# Antibody variants against an ASCH domain-containing protein

The target, an ASCH domain-containing protein: MKTHELKIKPQYFWDVICDIKTFEARKNDRNFEVGDIITLREFENGKFTGKSINVEIVYILNDEEYCKEGYVVLGFKLRLDLGGAL

The starting antibody Fv, numbered sequentially along each chain: VH: QVQLVQSGAEVKKPGASVKVSCKAFGYTSTPKLIHWVRQAPGQGLEWVGWILFQGGFTRYAQKFQGRVTMTRDTSISTAYMELSRLRSDDTAVYYCARGLHGVGRASDSWGQGTMVTVSS VL: DIQMTQSPSSVSASVGDRVTIACQASQYISNRLNWYQQRPGKAPQLLIYAASNLYSGVPSRFSGSGSGTDFTLTINSLQPEDFATYYCQQTYSSSLTFGGGTKLEIK

Co-folded model of the target and the binder:
Amino acid sequence: MKTHELKIKPQYFWDVICDIKTFEARKNDRNFEVGDIITLREFENGKFTGKSINVEIVYILNDEEYCKEGYVVLGFKLRLDLGGAL
Amino acid sequence: QVQLVQSGAEVKKPGASVKVSCKAFGYTSTPKLIHWVRQAPGQGLEWVGWILFQGGFTRYAQKFQGRVTMTRDTSISTAYMELSRLRSDDTAVYYCARGLHGVGRASDSWGQGTMVTVSS
Amino acid sequence: DIQMTQSPSSVSASVGDRVTIACQASQYISNRLNWYQQRPGKAPQLLIYAASNLYSGVPSRFSGSGSGTDFTLTINSLQPEDFATYYCQQTYSSSLTFGGGTKLEIK
């Protein structure tokens, strides 16, 4: 199990926390695997806001028919048990 | 559709506390996110805070920090808002509202409101 | 906090008129702007979410537009039931803020 840190814009950050956004499209540059943890850090105007949340990757869509070259769609679930800074 | 039913009107003296409840009906409609919004007589809407049922995480408007506590009981699909050290300018109707499923944090279902009157 | 400024604070109009209500955010909020209608003595009701999406059951005479900081609610061909107070609300940040409201009155 690896942990990744990713930036996320405020509107998507809060959509994830409210459990209505359960995916992210990202450049496949971190060797993502199912079971990995992503720490999503809220980022706005060139700086971190100090807020973060943890999600667990439960699905990876890596299909050239549906994904831009070099990108994947990461399906995830909230891991509120791992904490965060809200 | 989810229906939110709030506790009844309260009359309080300055310095007291009030606890308002908001129960969601229907087991399949357990809310994920509940907002609390108040409206003083003749005034506009003011957001108080929200609570996420999973984990009980909260966010409060800055003016209520230190005076408001939001909790929930997942077993009865009920959210609570407690406001302490009441002042006359806390007199308002307090609404709970559910966050819209599937799109944003818009409020698509609202409780009937609970009038809280603070008077000496 | 993100400040939401509505204009006008009130408007008088007749049945059949077209009305626009403006809402301006103090900073960029993407399309994270919602509109609510509140009739006297009632809880607010969601009209539009994410700037331009009609909530289920809302008549098509209501529409929303805008992105970034400037947003508009338009009501075409006013009906008697549309005389109410309208609020915008941002859901971009952790805190939520409402505009001051626009009261739509019968002329």
């Amino acid at each position: 199990m690896k942990t990744h840190e990713l930036k996320i814009k405020p509107q998507y950050f809060w959509d994830v926390i409210c459990d209505i956004k359960t995916f992210e499209a990202r450049k496949n540059d971190r060797n993502f695997e199912v079971g990995d943890i992503i720490t999503l850090r809220e980022f706005e105007n060139g700086k971190f806001t100090g807020k973060s949340i943890n999600v667990e990757i439960v699905y990876i869509l890596n299909d050239e028919e549906y994904c831009k070259e070099g990108y994947v769609v990461l399906g995830f679930k909230l891991r509120l048990d791992l904490g965060g800074a809200l | 559709q989810v229906q939110l039913v709030q506790s009844g009107a309260e009359v309080k003296k300055p310095g007291a506390s009030v606890k308002v409840s908001c129960k969601a009906f229907g087991y399949t409609s357990t809310p994920k996110l509940i907002h609390w919004v108040r409206q003083a007589p003749g005034q506009g809407l003011e957001w108080v805070g929200w609570i996420l049922f999973q984990g009980g995480f909260t966010r409060y408007a800055q003016k209520f920090q230190g005076r408001v506590t939001m909790t929930r009981d997942t077993s009865i699909s009920t959210a609570y808002m407690e406001l302490s050290r009441l002042r006359s300018d806390d007199t308002a109707v307090y609404y709970c509202a559910r966050g819209l499923h599937g799109v944003g944090r818009a409020s698509d279902s609202w409780g009937q409101g609970t009038m809280v009157t603070v008077s000496s | 906090d993100i400040q939401m400024t509505q204009s006008p604070s009130s408007v008088s109009a007749s049945v059949g008129d077209r009305v626009t209500i403006a809402c301006q955010a103090s900073q960029y909020i993407s399309n994270r702007l919602n509109w609510y209608q509140q009739r006297p003595g009632k809880a607010p009701q969601l009209l539009i979410y994410a700037a331009s999406n009609l909530y289920s059951g809302v008549p098509s005479r209501f529409s929303g537009s805008g992105s970034g900081t400037d947003f508009t609610l338009t009501i075409n061909s006013l009906q008697p039931e549309d005389f109410a107070t309208y609020y915008c609300q941002q859901t971009y940040s952790s805190s939520l803020t409402f505009g001051g409201g626009t009261k739509l009155e019968i002329k």

All structures and binding effects described here come from computation, and none has been measured.

## Variant 1

What does heavy F57->Y + heavy G104->L + light S93->Y do? F57 rests on target L80 and L86, G104 grazes target D15 and I20, and S93 grazes target W14.

Prediction: The variant ranks about level with the starting design, which remains the template. Y57 hydrogen-bonds to the target L80 backbone, L104 meets target C18 and I20, and Y93 reaches target P10 and E44. Heavy L33 leaves target C18, perhaps offsetting these gains.

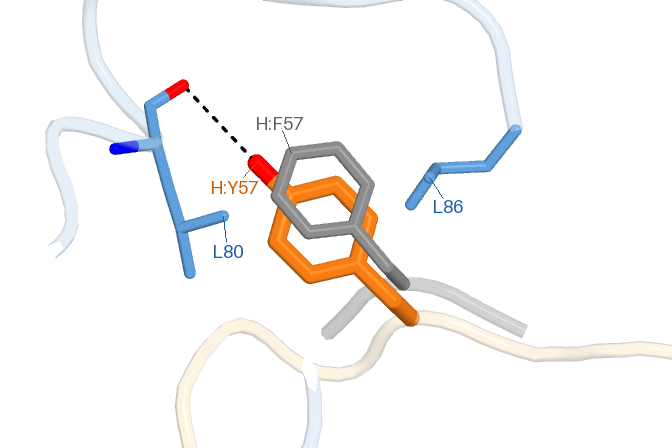
Heavy F57->Y beside target L80 and L86, with the old side chain gray, the new one orange and target residues blue. Dashes in these pictures mark polar contacts in a single prediction; the text counts only contacts that most of the models share.

## Variant 2

How does heavy F57->L + heavy V103->I + light Y92->W fare? F57 touches target L80 and L86, V103 skims target I20, and Y92 lies against target P10 and Q11.

Prediction: It ranks better and becomes the template. In a shifted pose, L57 meets target F13, K51 and L86, while I103 still skims target I20. Backbone hydrogen bonds link W92 to target Q11 and W14, and heavy T58 to target K51. This seating may explain the gain, though no swap is isolated.

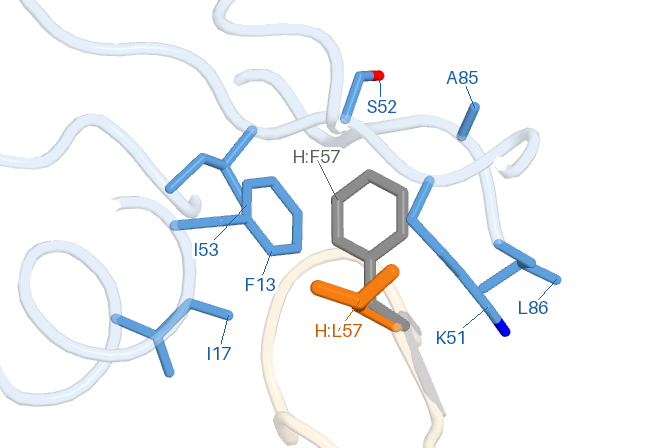
Heavy F57->L near target F13, K51 and L86, with the old binder overlaid on the new pose.

## Variant 3

What about heavy K32->S + heavy G55->I + heavy R59->S + light L96->V? K32 brushes target D19, and G55 brushes target L80, G83 and L86. R59 forms a salt bridge with target E42, and L96 touches target W14.

Prediction: Predicted binding is stronger, and all four swaps carry forward. I55 packs against target L80 and G83, while the other new residues make little or no contact. That added hydrophobic packing is a plausible but unproven cause.

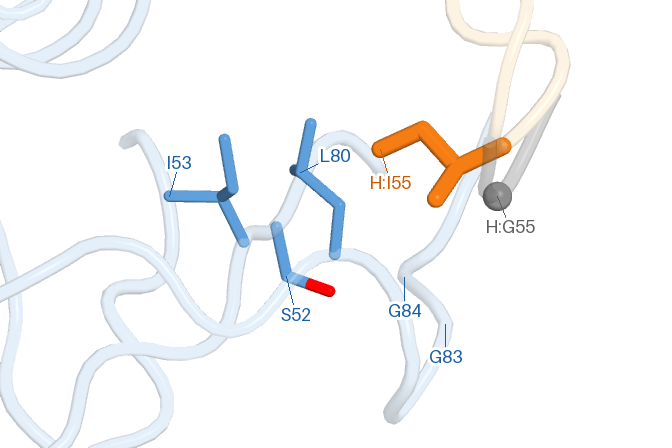
Heavy G55->I beside target L80, G83 and G84.

## Variant 4

What follows from heavy G56->A + heavy L57->I + heavy R105->H? G56 has no lasting contact, and L57 touches target F13, I17, K51 and A85. R105 hydrogen-bonds to the target I17 backbone and touches target C18.

Prediction: The ranking hardly moves, so the template stays. A56 remains free, and I57 keeps only target K51. H105 preserves arginine's contacts, which may explain the tolerance.

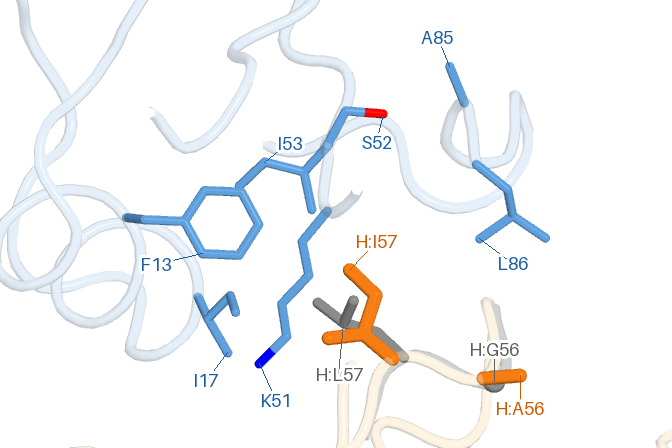
Heavy G56->A + heavy L57->I near target F13, I17 and K51.

## Variant 5

How does heavy H101->K + heavy G104->M + heavy R105->F + light S94->Y compare? H101 hydrogen-bonds to target D19, G104 grazes target I20, R105 engages target I17 and C18, and S94 touches target W14.

Prediction: It underperforms the template in silico. K101 pairs with target D19, M104 meets target I20, and both new rings pack around target W14. F105 cannot keep the side-chain hydrogen bond to target I17, but the contacts offer no clear explanation.

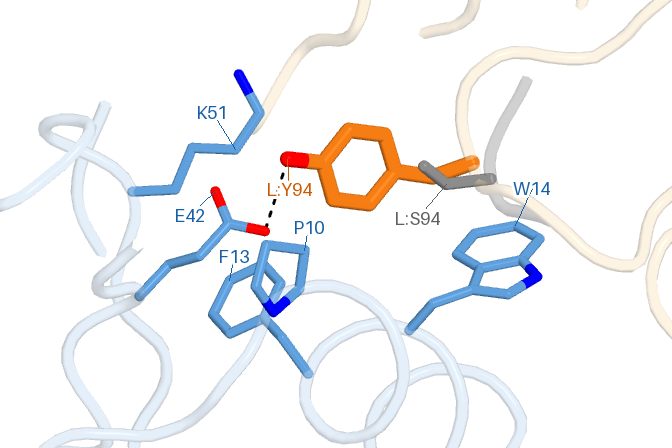
Light S94->Y among target P10, F13, W14, E42 and K51.

## Variant 6

What happens with heavy S59->D + light R32->T? S59 just reaches target K51, and R32 forms a salt bridge with target D15.

Prediction: The variant is predicted to bind far worse. D59 gains a salt bridge to target K51, but T32 loses contact. The pose shifts, taking heavy P31, L52 and Q54 off target L80. The new charge pair apparently cannot repay these losses.

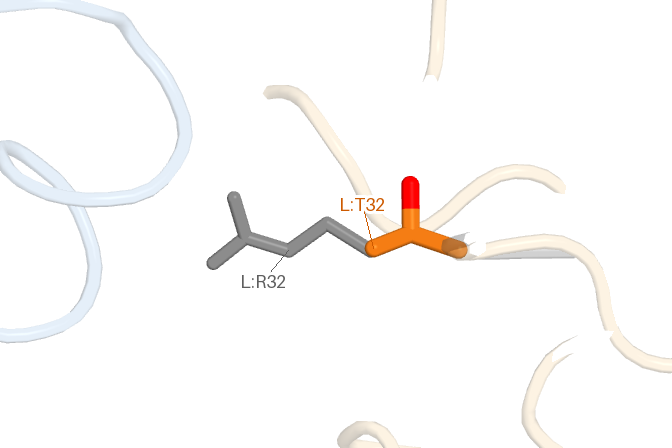
Light R32->T, with the old binder overlaid on the new pose and no target residue near enough to draw.

## Variant 7

Where does heavy W50->V + heavy I55->Y + heavy G104->I rank? W50 lies against target W14, I55 against target L80 and G83, and G104 skims target I20.

Prediction: It ranks far worse. I104 packs against target I20, but V50 scarcely reaches target W14, Y55 loses target G83, and the pose moves. Uncovering the target's tryptophan and crowding heavy position 55 could both contribute.

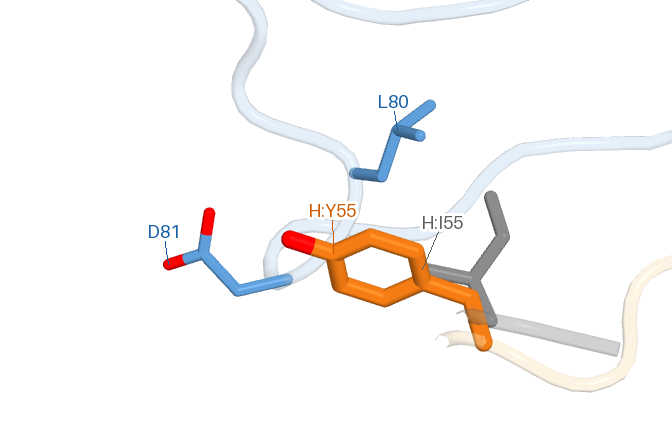
Heavy I55->Y near target L80 and D81, with the old binder overlaid on the new pose.

## Variant 8

What comes of heavy Q54->Y + light S93->Y? Q54 rests on target L80, and S93 brushes target W14.

Prediction: Predicted binding is much weaker. Y93 meets target P10, but Y54 finds no steady partner, and a shifted pose strips packing from target L80 and G83. Since light S93->Y is tolerated in variant 1, albeit on another template, suspicion falls on Y54.

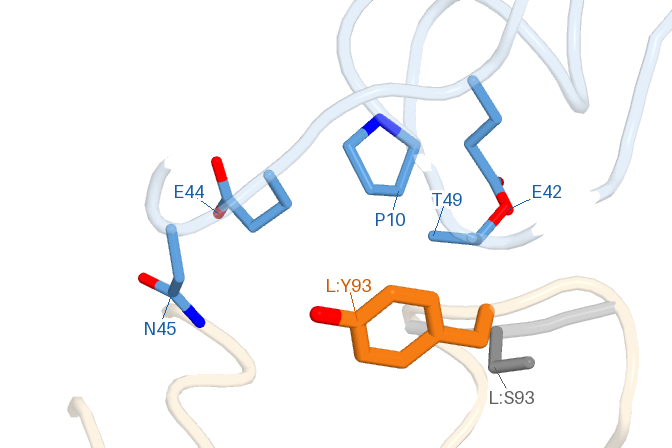
Light S93->Y near target P10, E42 and E44, with the old binder overlaid on the new pose.

## Variant 9

What does heavy R105->A + light V96->L do? R105 bonds to the target I17 backbone and touches target C18, while V96 has no steady contact.

Prediction: The pair outperforms the template in silico and is kept. Both A105 and the restored L96 pack against target W14. Nonpolar groups probably suit its indole ring, and leucine reaches farther than valine, but the two effects cannot be separated.

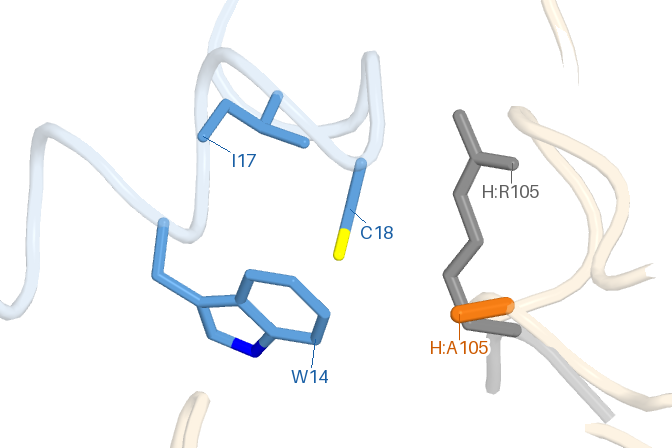
Heavy R105->A beside target W14, I17 and C18.

## Variant 10

How does heavy T58->R + heavy S59->Y + light R32->L + light L96->I fare? T58 makes a backbone hydrogen bond with target K51, which S59 grazes. R32 engages target D15 and I20, and L96 touches target W14.

Prediction: These swaps are predicted to be very damaging. The antibody adopts a different pose, with R58 free, Y59 skimming target L86, L32 on target P10 and Q11, and I96 on target W14. Losing the polar links to target D15 and K51 may unseat it.

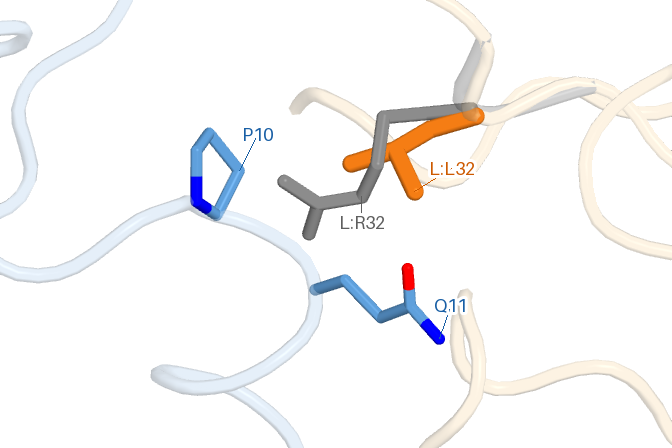
Light R32->L near target P10 and Q11, with the old binder overlaid on the new pose.

## Variant 11

What about heavy P31->A + heavy L57->G? P31 touches target L80, and L57 touches target F13, K51 and L86.

Prediction: The pair is predicted to be tolerated, and the template is unchanged. Both new residues make only glancing contact. Heavy W50 and L52 take up target L86, and heavy I55 reaches target G84, so neighbors seem to compensate.

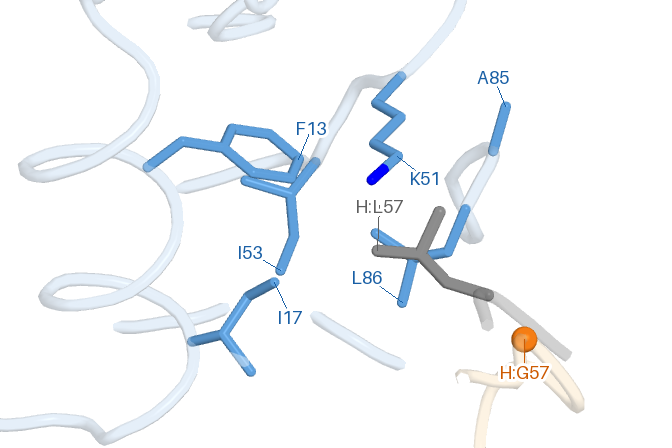
Heavy L57->G near target F13, K51 and L86.

## Variant 12

What follows from heavy L33->Y + heavy L57->F + light R32->E + light S93->T? L33 touches target W14 and I17, and L57 touches target F13, K51 and L86. R32 pairs with target D15, and S93 has a backbone hydrogen bond with target W14.

Prediction: The variant ranks far worse. No reliable pose emerges, so its contacts are unknown. Repulsion between E32 and target D15 is one reasonable guess.

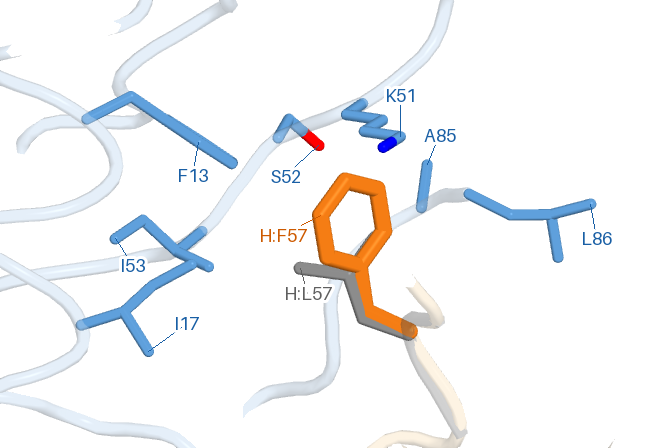
Heavy L57->F overlaid on the template's pose, near target F13, K51 and L86.

## Variant 13

How does heavy L33->F + heavy G102->L + light S93->R + light S94->T compare? L33 touches target W14 and I17, G102 bonds backbone to backbone with target C18, and both serines engage target W14.

Prediction: It underperforms badly in silico. F33 adds target C18, R93 bonds to target Q11, and T94 keeps target W14. However, L102 and R93 lack their predecessors' backbone hydrogen bonds, which may outweigh those gains.

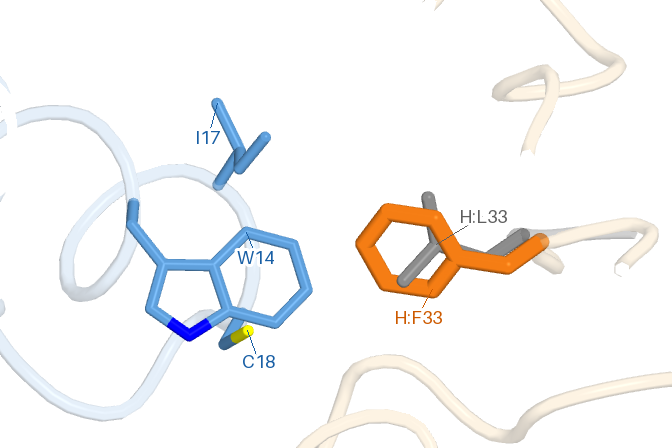
Heavy L33->F beside target W14, I17 and C18.

## Variant 14

What happens with heavy I103->L + light W92->Y? I103 has no lasting contact. W92 lies against target Q11 and makes backbone hydrogen bonds with target Q11 and W14.

Prediction: Predicted binding is about the same, and the template stands. L103 stays free and Y92 repeats tryptophan's contacts, presumably because either ring supports the same backbone arrangement.

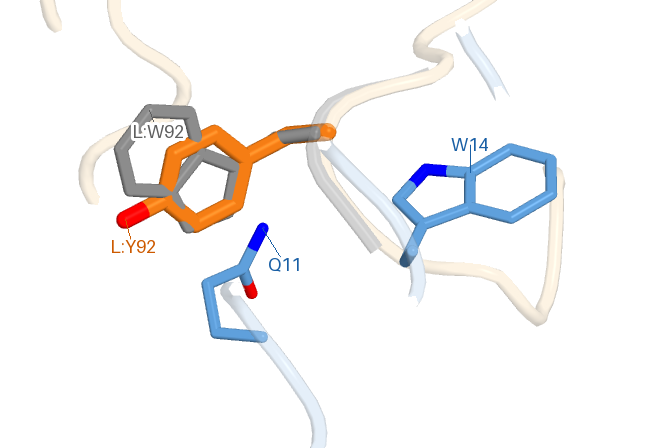
Light W92->Y beside target Q11 and W14.

## Variant 15

Where does heavy L52->S + heavy T58->Q + light T91->L rank? L52 rests on target L80, while T58 and T91 make backbone hydrogen bonds with target K51 and W14, respectively.

Prediction: It ranks worse. Both backbone bonds survive, but S52 and heavy Q54 lose target L80, and heavy A105 leaves target W14. Thinner hydrophobic packing is the likely cost.

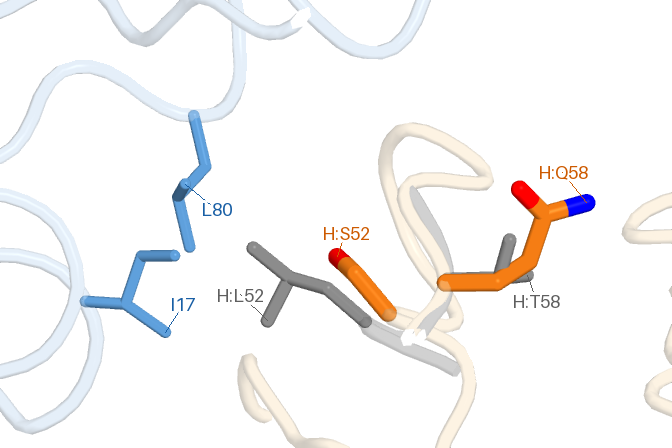
Heavy L52->S + heavy T58->Q, shown with target I17 and L80.

## Variant 16

What comes of heavy S32->L + heavy S59->R + heavy G99->F + light W92->Y? S32 and G99 lack steady contacts, S59 grazes target K51, and W92 engages target Q11 and W14.

Prediction: It roughly ties with the template and is not adopted. L32 stays free and Y92 keeps the old contacts. R59 pairs with target E42 but approaches the positive target K51, while F99 gains target W14 as heavy A105 loses it. These trades may cancel.

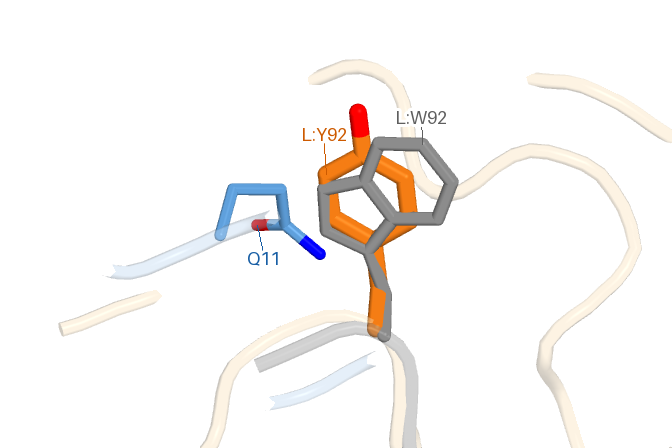
Light W92->Y beside target Q11.

## Variant 17

What does heavy I55->W + heavy T58->E + light R32->Y do? I55 touches target L80 and G83, T58 bonds to target K51, and R32 engages target D15 and I20.

Prediction: The variant is predicted to bind much worse. W55 extends to target S52, I53 and N54, but E58 loses its backbone bond and Y32 cannot form the salt bridge. Light W92 and S93 also lose their bonds to target W14. Extra packing seems a poor substitute for these polar links.

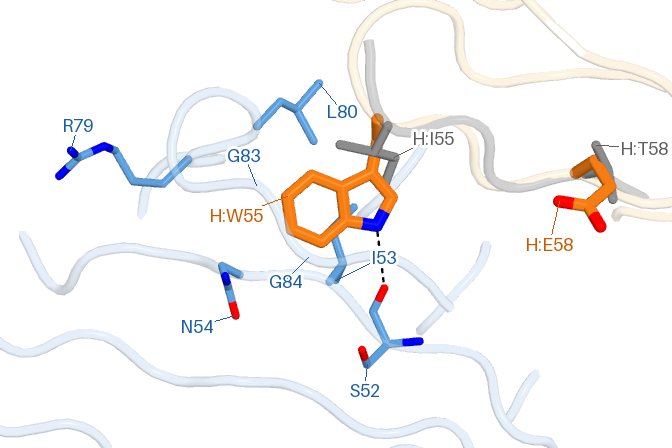
Heavy I55->W + heavy T58->E near target S52, I53, N54, L80 and G83.

## Variant 18

How does heavy L33->I + heavy Q54->P fare? L33 touches target W14 and I17, and Q54 touches target L80.

Prediction: The ranking is essentially unchanged, and the template stays. I33 and P54 keep those same partners, suggesting that compact nonpolar side chains suffice here.

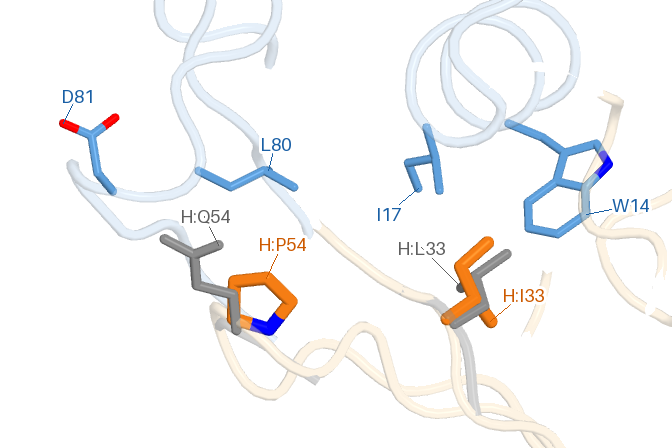
Heavy L33->I + heavy Q54->P near target W14, I17 and L80.

## What does this target want from a binder?

The best design overall is variant 9, which ranks far better than the start: VH: QVQLVQSGAEVKKPGASVKVSCKAFGYTSTPSLIHWVRQAPGQGLEWVGWILFQIGLTSYAQKFQGRVTMTRDTSISTAYMELSRLRSDDTAVYYCARGLHGIGAASDSWGQGTMVTVSS VL: DIQMTQSPSSVSASVGDRVTIACQASQYISNRLNWYQQRPGKAPQLLIYAASNLYSGVPSRFSGSGSGTDFTLTINSLQPEDFATYYCQQTWSSSLTFGGGTKLEIK

It carries heavy K32->S + G55->I + F57->L + R59->S + V103->I + R105->A, together with light Y92->W.

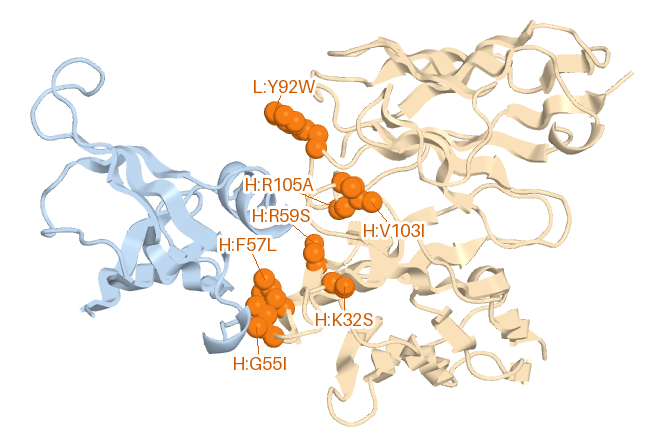
The whole final complex, with the target pale blue, the binder pale orange and side chains that differ from the start as orange spheres.

The predictions favor close, largely nonpolar packing around target W14, supplied by heavy L33, W50 and A105 and light L96, with the small light S94 alongside. A second patch centers on target L80, where aliphatic heavy L52 and I55 work beside glutamine or proline at heavy 54.

They also favor arginine at light 32, opposite target D15. Every variant replacing it ranks far worse, although each includes other swaps. Backbone hydrogen bonds from light 91 to 93 to target W14, and from heavy G102 to target C18, appear worth preserving. Light 92 accepts tryptophan or tyrosine, and heavy 57 tolerates even glycine.

The changes to avoid, judging from combined swaps, are aromatic rings at heavy 33, 54 or 55 and small side chains at heavy 50 or 52. Added bulk often brings new contacts without stronger predicted binding, so keeping both hydrophobic patches and the salt bridge in place comes first.